# Side-chain requirements of a nanobody against a Haloferacales SWIM-type domain protein

The site on this SWIM-type domain-containing protein from Haloferacales mixes greasy and charged surface. Helical leucine, isoleucine, alanine and threonine side chains lie among arginines and glutamates, so a binder must cover nonpolar groups without stranding the charges beside them.

Target sequence: MRRKTTLPPDGLTGRARRARVEPMAVRPLRDGRYVVETDGGTYVVDVEARTCTCPDNAIRHARCKHLRRVAIEITTGLVPPPGRRRATCAVCGDETFVPMDASGPQLCHEHEHHAGDLVHDRETGSLLVATRALHTRADETQTEVGRLVSEFESNTEYGDHEPVFEAVYLDSLPADAGLSKLGSLHTYRFPASRLQRVERGFVGTRSLSEYLAHA

Starting nanobody (VHH): QVQLVESGGGSVQAGGSLRLSCAASGNGGFLLVMGWFRQGPGKEREGVASISVWDDRTYYTDSVKGRFTISQDNAKNTIYLQMNSLKPEDTAMYFCAGVNYGKLRYLSPSYYSYWGRGTQVTVSS

Predicted starting complex, target first:
């Protein structure tokens, strides 16, 4: 059972201040709601519906201190957001929050790559676009030449335990081809920490993942 | 699915002001943080300002501190960017963005899930 705690007020007033300085214990429920225990009572918060069972919300319809406190604890990483659970990054051991139904290795933001992410290869400096998570370890994942990802000399700085990602080299696009050919490029396999995300890949208002999905 | 719609862009002389608006709409989610990002000619998209919707905490990139102010109207699900003392370097496409899950880098584009189509801001000398 989690002990009630306070947070710094950070120059705020009113409900925003009370959401921080009043002692509260926030506990996630399996269904994406939260129990908030206070000295004055225990309430159920649903951040997605923007509701709380306390009188300030249930009767007066205000954005109460309990709703605010849950949002703060989600933002600062003290509790998982709705639909996520606490986990440990399979690469670096840091705490992270993953989807409740996540299968395979759990990864922190630094080591999780999604289709369409623009990344640097730390070994070559090349720009790539991540295409797929394989959910297998570098010491269990073969490349097309039959060698394990961990067996390449270029991968000696990365852990054998690391989940593997597939990516394509952005500069392999022909000069006259549009991004529509991105999904047909040859894929290569990398340990998670070898890829370093730089920016979300955009072409105008469209993400690069849209081009991979339509390939 | 959340939809973000920007408005308020335009052309202005250096030293002038503009106010951008971004209305959030759609079903099935809440936004924890909203923010403004910009992408200038030949440059990567960068964070400008963001706001934690639930406690009004604000974050700004250094180059806009003292000149730009982010604010919100929760009743309208809308955020604003008041841009004062505009410089030619502020010329960019400005994008509204939002996210509904935690452990954020408030000015990093890679942490945001929902994006608007952008509104152009042009500052002439």

All structures and binding outcomes here are computational estimates, and none has been measured. Numbering is sequential along each chain and follows no antibody scheme. Mutations are always in the binder, and each variant is built on and compared with the current lead, initially the starting nanobody.

## F30R/W54Y/P109W

Binder F30 in CDR1 rests on target V47, E48 and P82, and P109 in CDR3 on target E199. W54 in CDR2 lies against target R50, R63, L67 and A71, with a backbone hydrogen bond to R68. The current lead is predicted to remain the better binder. No reliable pose emerges, and with three contact residues replaced, the loss cannot be assigned to one.

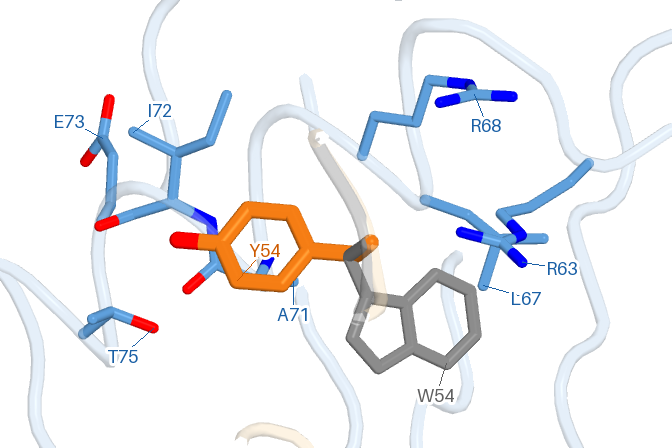
W54Y is overlaid on the earlier pose near target R63, L67, R68 and A71, with the old side chain gray, the new one orange and target residues blue. The close-ups each come from a single predicted structure, whose polar contacts are dashed; the text counts only contacts that most of the models share.

## L31D/W54I/P109K

Binder L31 in CDR1 has no stable target contact, while W54 and P109 hold the contacts just described. For this variant, the predicted strength of binding shrinks. Its placement is uncertain. Isoleucine may cover too little of the tryptophan's patch, though either new charge could also contribute.

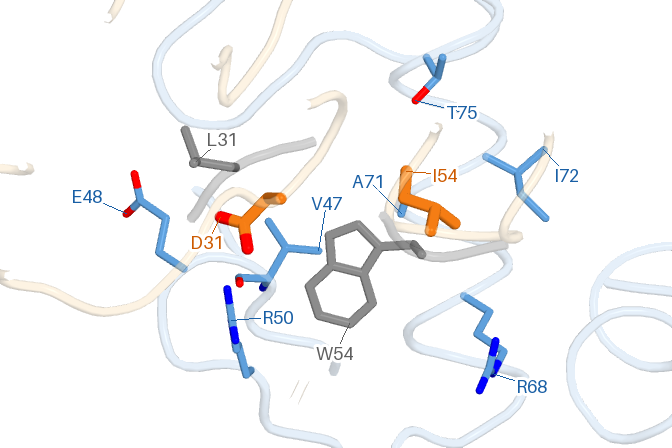
W54I and L31D are overlaid on the earlier pose near target V47, E48, R50 and A71.

## D55Y/K103R/Y112H

Binder D55 in CDR2 forms a salt bridge with target R20 and touches I72. In CDR3, K103 meets target G77, and Y112 has no persistent partner. These mutations are expected to weaken the complex. The model finds no dependable pose. Removing the carboxylate beside target R20 is a plausible cause.

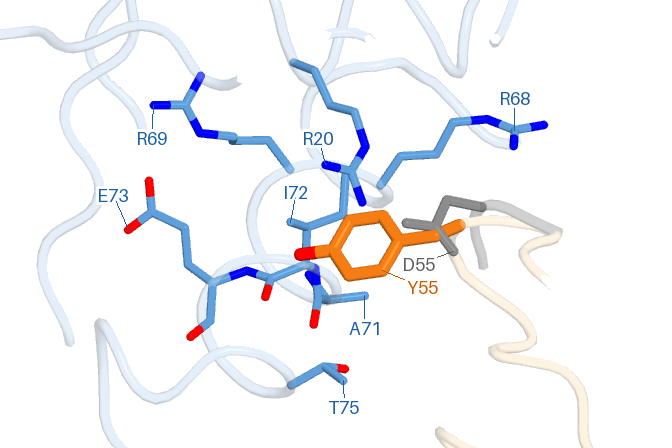
D55Y is overlaid on the earlier pose near target R20, R68 and I72.

## V53A/D55V/Y106R

Besides the salt-bridging D55, this set replaces binder V53 in CDR2, whose backbone hydrogen-bonds to target R63, and Y106 in CDR3, which grazes target T75. Predicted affinity is compromised. No binding mode is resolved. Valine cannot pair with arginine, and the added R106 may be unwelcome at an arginine-rich site.

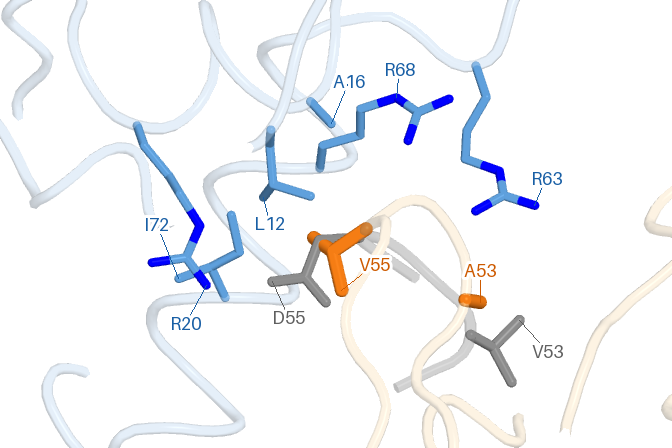
D55V and V53A are overlaid on the earlier pose near target R20, R63 and I72.

## L32M/D55W/Y111K

Binder L32 in CDR1 sits on target I74 and T75, Y111 in CDR3 leans on target H109, and D55 pairs with target R20. In the model, this mutant binds less avidly than the current lead. It has no trustworthy pose. The acid at position 55 is again missing, but two packing residues change with it.

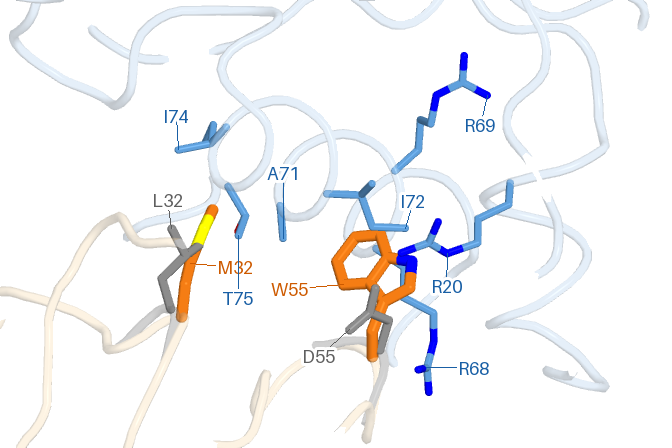
D55W and L32M are overlaid on the earlier pose near target R20, I72, I74 and T75.

## G102W/Y106W

In CDR3, binder G102 brushes target I74 and T75, and Y106 brushes T75. The current lead is predicted to outperform this variant. The new contacts are undetermined. Two indoles may crowd the target helix, or the loop may need the flexibility of glycine.

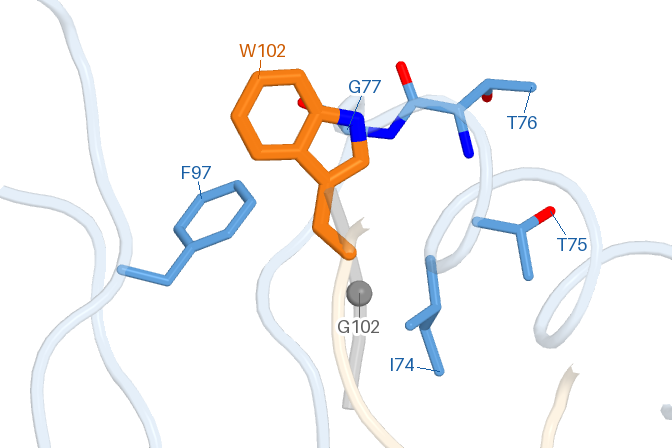
G102W is shown near target I74, T75, T76 and G77.

## D55N/R57Q

Binder D55 pairs with target R20. Its CDR2 neighbor R57 lies near that same positive charge, but packs against target D10, forming a salt bridge and a hydrogen bond to its backbone. Computed binding strength falls. No pose is secure. Losing two ion pairs may outweigh any relief of arginine repulsion.

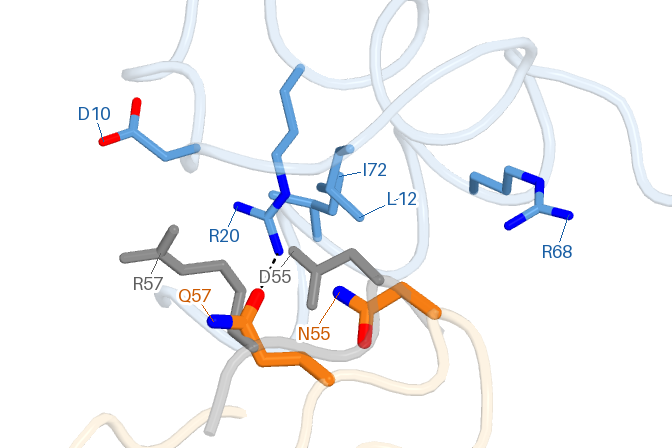
D55N and R57Q are shown near target D10, R20 and I72.

## D55N

Alone, this mutation removes the charge that binder D55 presents to target R20 while nearly preserving its shape. It is expected to weaken the complex. The pose is again unresolved. Charge therefore appears to matter here in the starting design, consistent with the tyrosine, valine and tryptophan variants.

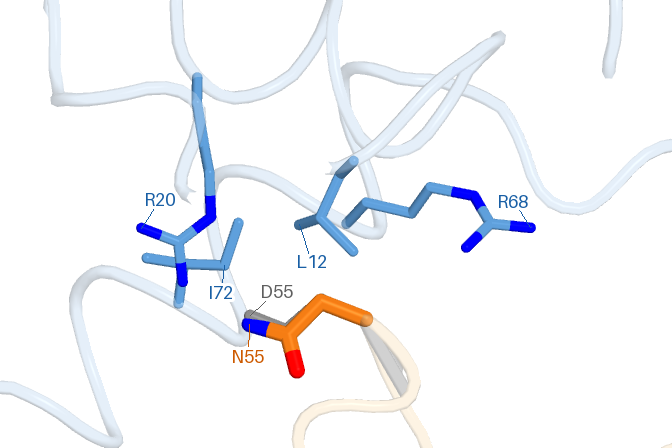
D55N is overlaid on the earlier pose near target R20, R68 and I72.

## K103T

Binder K103 lies against target G77, in the loop just beyond the helix carrying T75. Predicted affinity is essentially unaltered, and the mutation is not retained. Binder T103 only skims target T75, suggesting that the lysine's length and charge add little in this design.

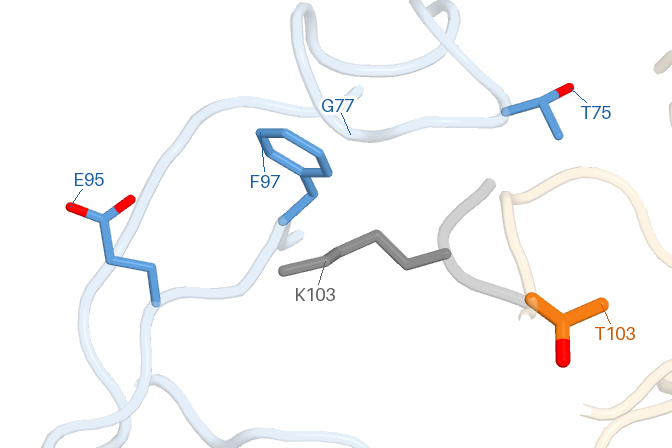
K103T is shown near target T75, G77, E95 and F97.

## S110T

Binder S110 in CDR3 makes only glancing contact with target H109. The mutant is predicted to bind more avidly and becomes the current lead. Binder T110 packs against target E199. The extra methyl group probably adds contact area while the hydroxyl keeps the position polar.

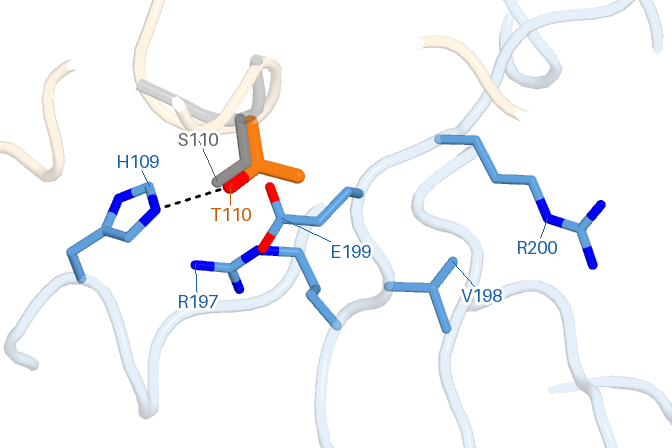
S110T is shown near target H109, V198 and E199.

## G29V/L32F/V33S

All three positions lie in CDR1. In the current lead, the G29 backbone hydrogen-bonds to target R50, L32 contacts target A71 and I74, and V33 grazes target T75. The current lead is predicted to be the better binder by a wide margin. The variant cannot be placed reliably. Valine may restrict the backbone, phenylalanine may overfill the helix contact, and serine gives up nonpolar surface, but these effects are not separated.

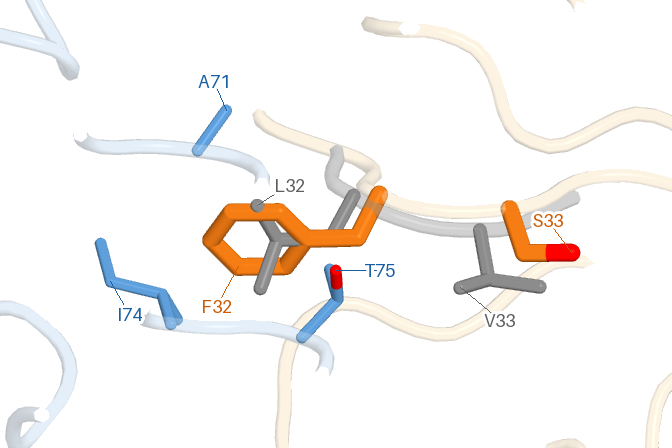
L32F and V33S are shown near target A71, I74 and T75.

## W54F/K103Q

Binder W54 now contacts target R63, L67 and A71. Binder K103 touches target G77, forms a salt bridge with E95 and shares a main-chain hydrogen bond with T75. For this pair, predicted binding strength declines. No credible pose results. The smaller ring, the lost ion pair or both together could be responsible.

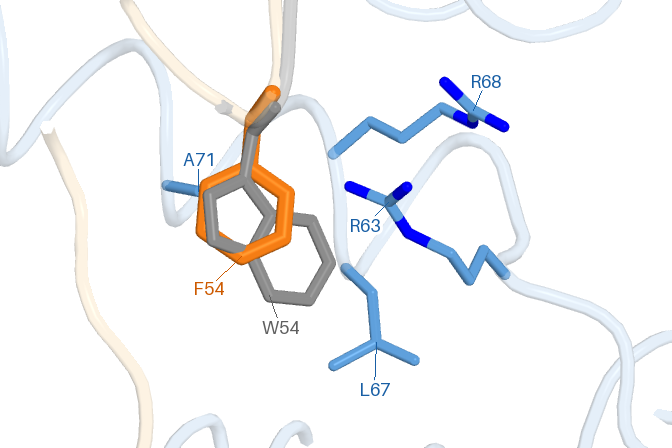
W54F is overlaid on the earlier pose near target R63, L67, R68 and A71.

## W54F

Here only the indole against target R63, L67 and A71 is replaced. The mutation is expected to leave the complex about as strong as before and is not retained.

Binder F54 contacts target R50, L67 and A71, and its backbone hydrogen-bonds to R68. Binder L32 gains contact with target T75 and binder D56 pairs with target R63, while the bond from G29 to target R50 disappears. A phenyl ring seems sufficient, so the preceding loss probably involves K103Q, alone or in combination.

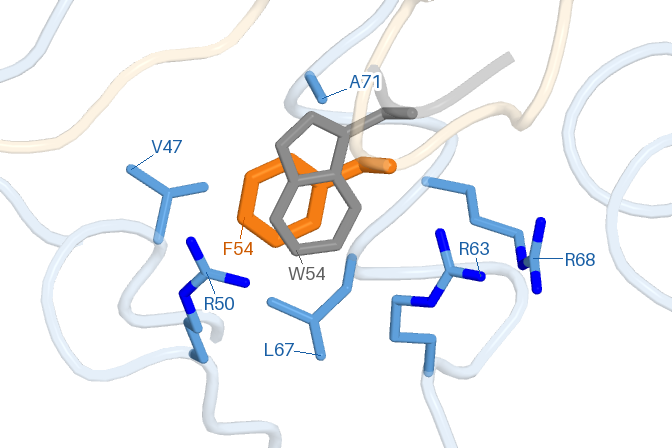
W54F is shown near target R50, L67, R68 and A71.

## W54F/Y106L

The same change at binder W54, which rests on target R63, L67 and A71, is paired with replacement of Y106, a marginal contact of target T75. Predicted affinity is improved, and this variant becomes the current lead.

Binder F54 lies on target V47, R50 and A71, with a backbone hydrogen bond to R63, whereas L106 has no lasting contact. The L32 and D56 gains and the G29 loss recur, and binder R57 now meets target I72. The salt bridges from binder D55 to target R20 and from binder R57 to target D10 both vanish, so neither appears essential in this arrangement. Since W54F alone is neutral, Y106L evidently helps alongside it, perhaps indirectly through loop shape.

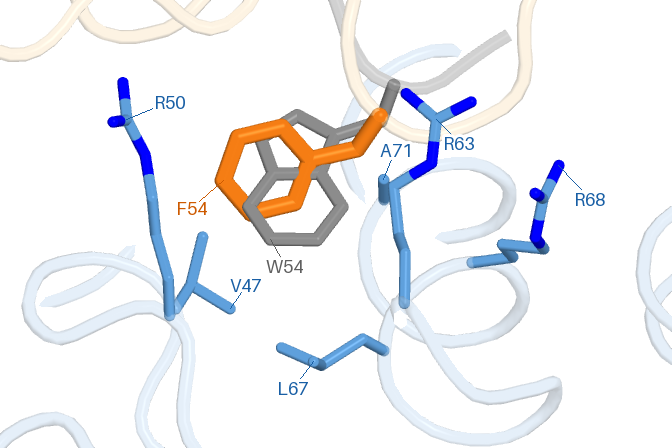
W54F is shown near target V47, R50, R63 and A71.

## K103Q

In the current lead, binder K103 packs against target T75 and has no salt bridge. The mutant is predicted to bind about as well and is not retained. Binder Q103 keeps that contact, suggesting that the charge is dispensable here. Binder F30 gains target P82, while binder Y101 in CDR3 loses its packing on target E48 and P82 and its hydrogen bond to E48.

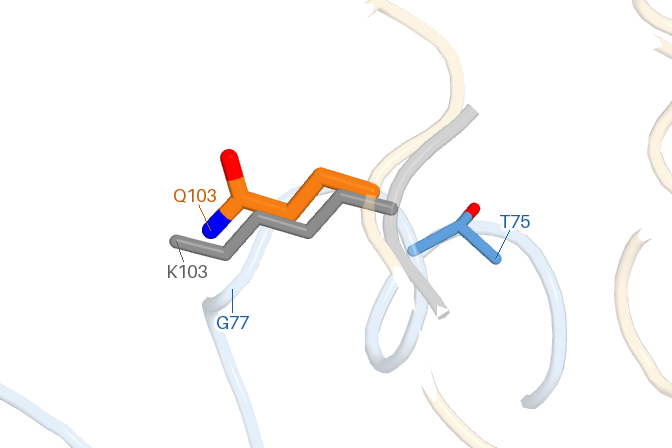
K103Q is shown near target T75 and G77.

## V53A/Y111T

The binder V53 backbone hydrogen-bonds to target R63, and Y111 rests on target H109. The current lead is predicted to outperform this variant by far. No convincing pose remains. Alanine can make the same backbone bond, so any cost at position 53 probably concerns loop support, while threonine removes the ring that covers the histidine. Neither change is tested alone.

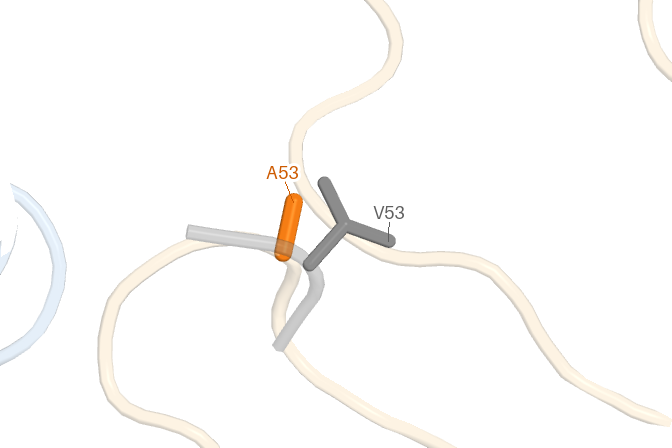
V53A is overlaid on the earlier pose, with no target residue close enough to be drawn.

## M34R/S52A/K103Q

Binder M34 in CDR1 has no regular target contact, S52 in CDR2 lightly touches target T75, and K103 packs against T75. Predicted binding strength grows greatly, and this variant becomes the current lead.

Binder R34 still makes no stable contact, A52 remains marginal, and Q103 covers target T75 and G77. Binder V53 and D56 lose their polar links to target R63, and Y101 loses its hydrogen bond to target E48. These contacts do not explain the gain. K103Q alone is neutral, which implicates M34R, S52A or the combination, possibly through the binder's own conformation.

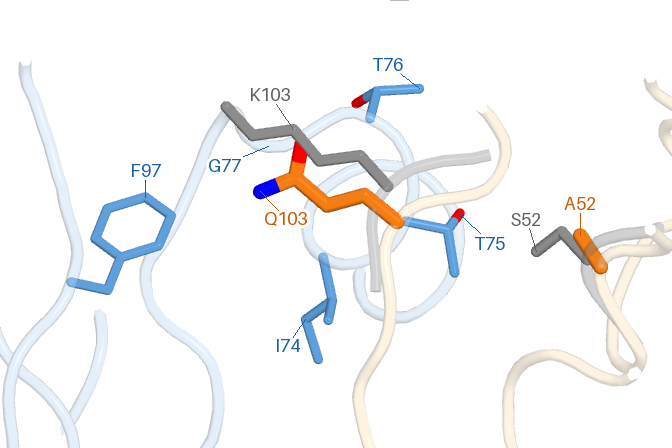
K103Q and S52A are shown near target I74, T75, T76 and G77.

## The resulting design and what the target favors

The best design overall carries M34R/S52A/W54F/K103Q/Y106L/S110T. It is predicted to bind far better than the starting nanobody, and its interface is modelled with confidence.

Final sequence: QVQLVESGGGSVQAGGSLRLSCAASGNGGFLLVRGWFRQGPGKEREGVASIAVFDDRTYYTDSVKGRFTISQDNAKNTIYLQMNSLKPEDTAMYFCAGVNYGQLRLLSPTYYSYWGRGTQVTVSS

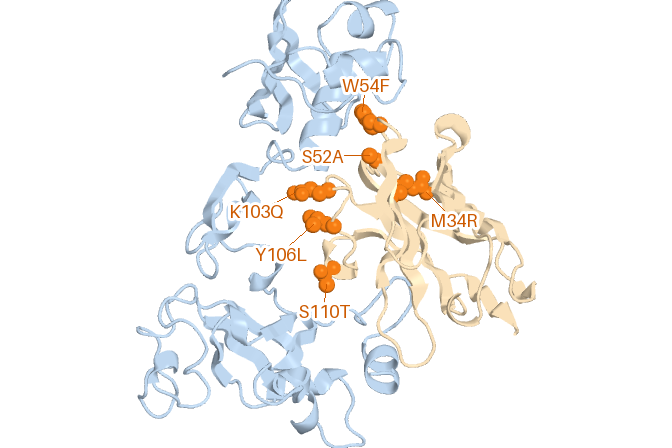
The whole final complex is shown with the target pale blue, the binder pale orange and the side chains that differ from the start as orange spheres.

The predictions favor close, largely nonpolar coverage of target A71, I74 and T75, supplied by binder L32, V33 and Y101. Target T75 also hydrogen-bonds to binder R57 and the L104 backbone. Aromatic rings at binder positions 30 and 54 cover target V47 and the neighboring arginines, with phenylalanine sufficient at 54. At a second patch, binder P109 meets target E199, while T110 and Y111 engage target H109. Threonine is preferred to serine at 110 and hydrogen-bonds to H109 in the final model.

Position 103 can accept a neutral polar residue, depending on context. Leucine at 106 is favored alongside F54, and R34, A52 and Q103 are favored as a set.

The predictions argue against neutralizing D55 while it pairs with target R20. More tentatively, because the evidence comes from combined mutations, they disfavor added bulk at binder positions 29, 32 and 102, replacement of P109, and trimming of V53 or Y111.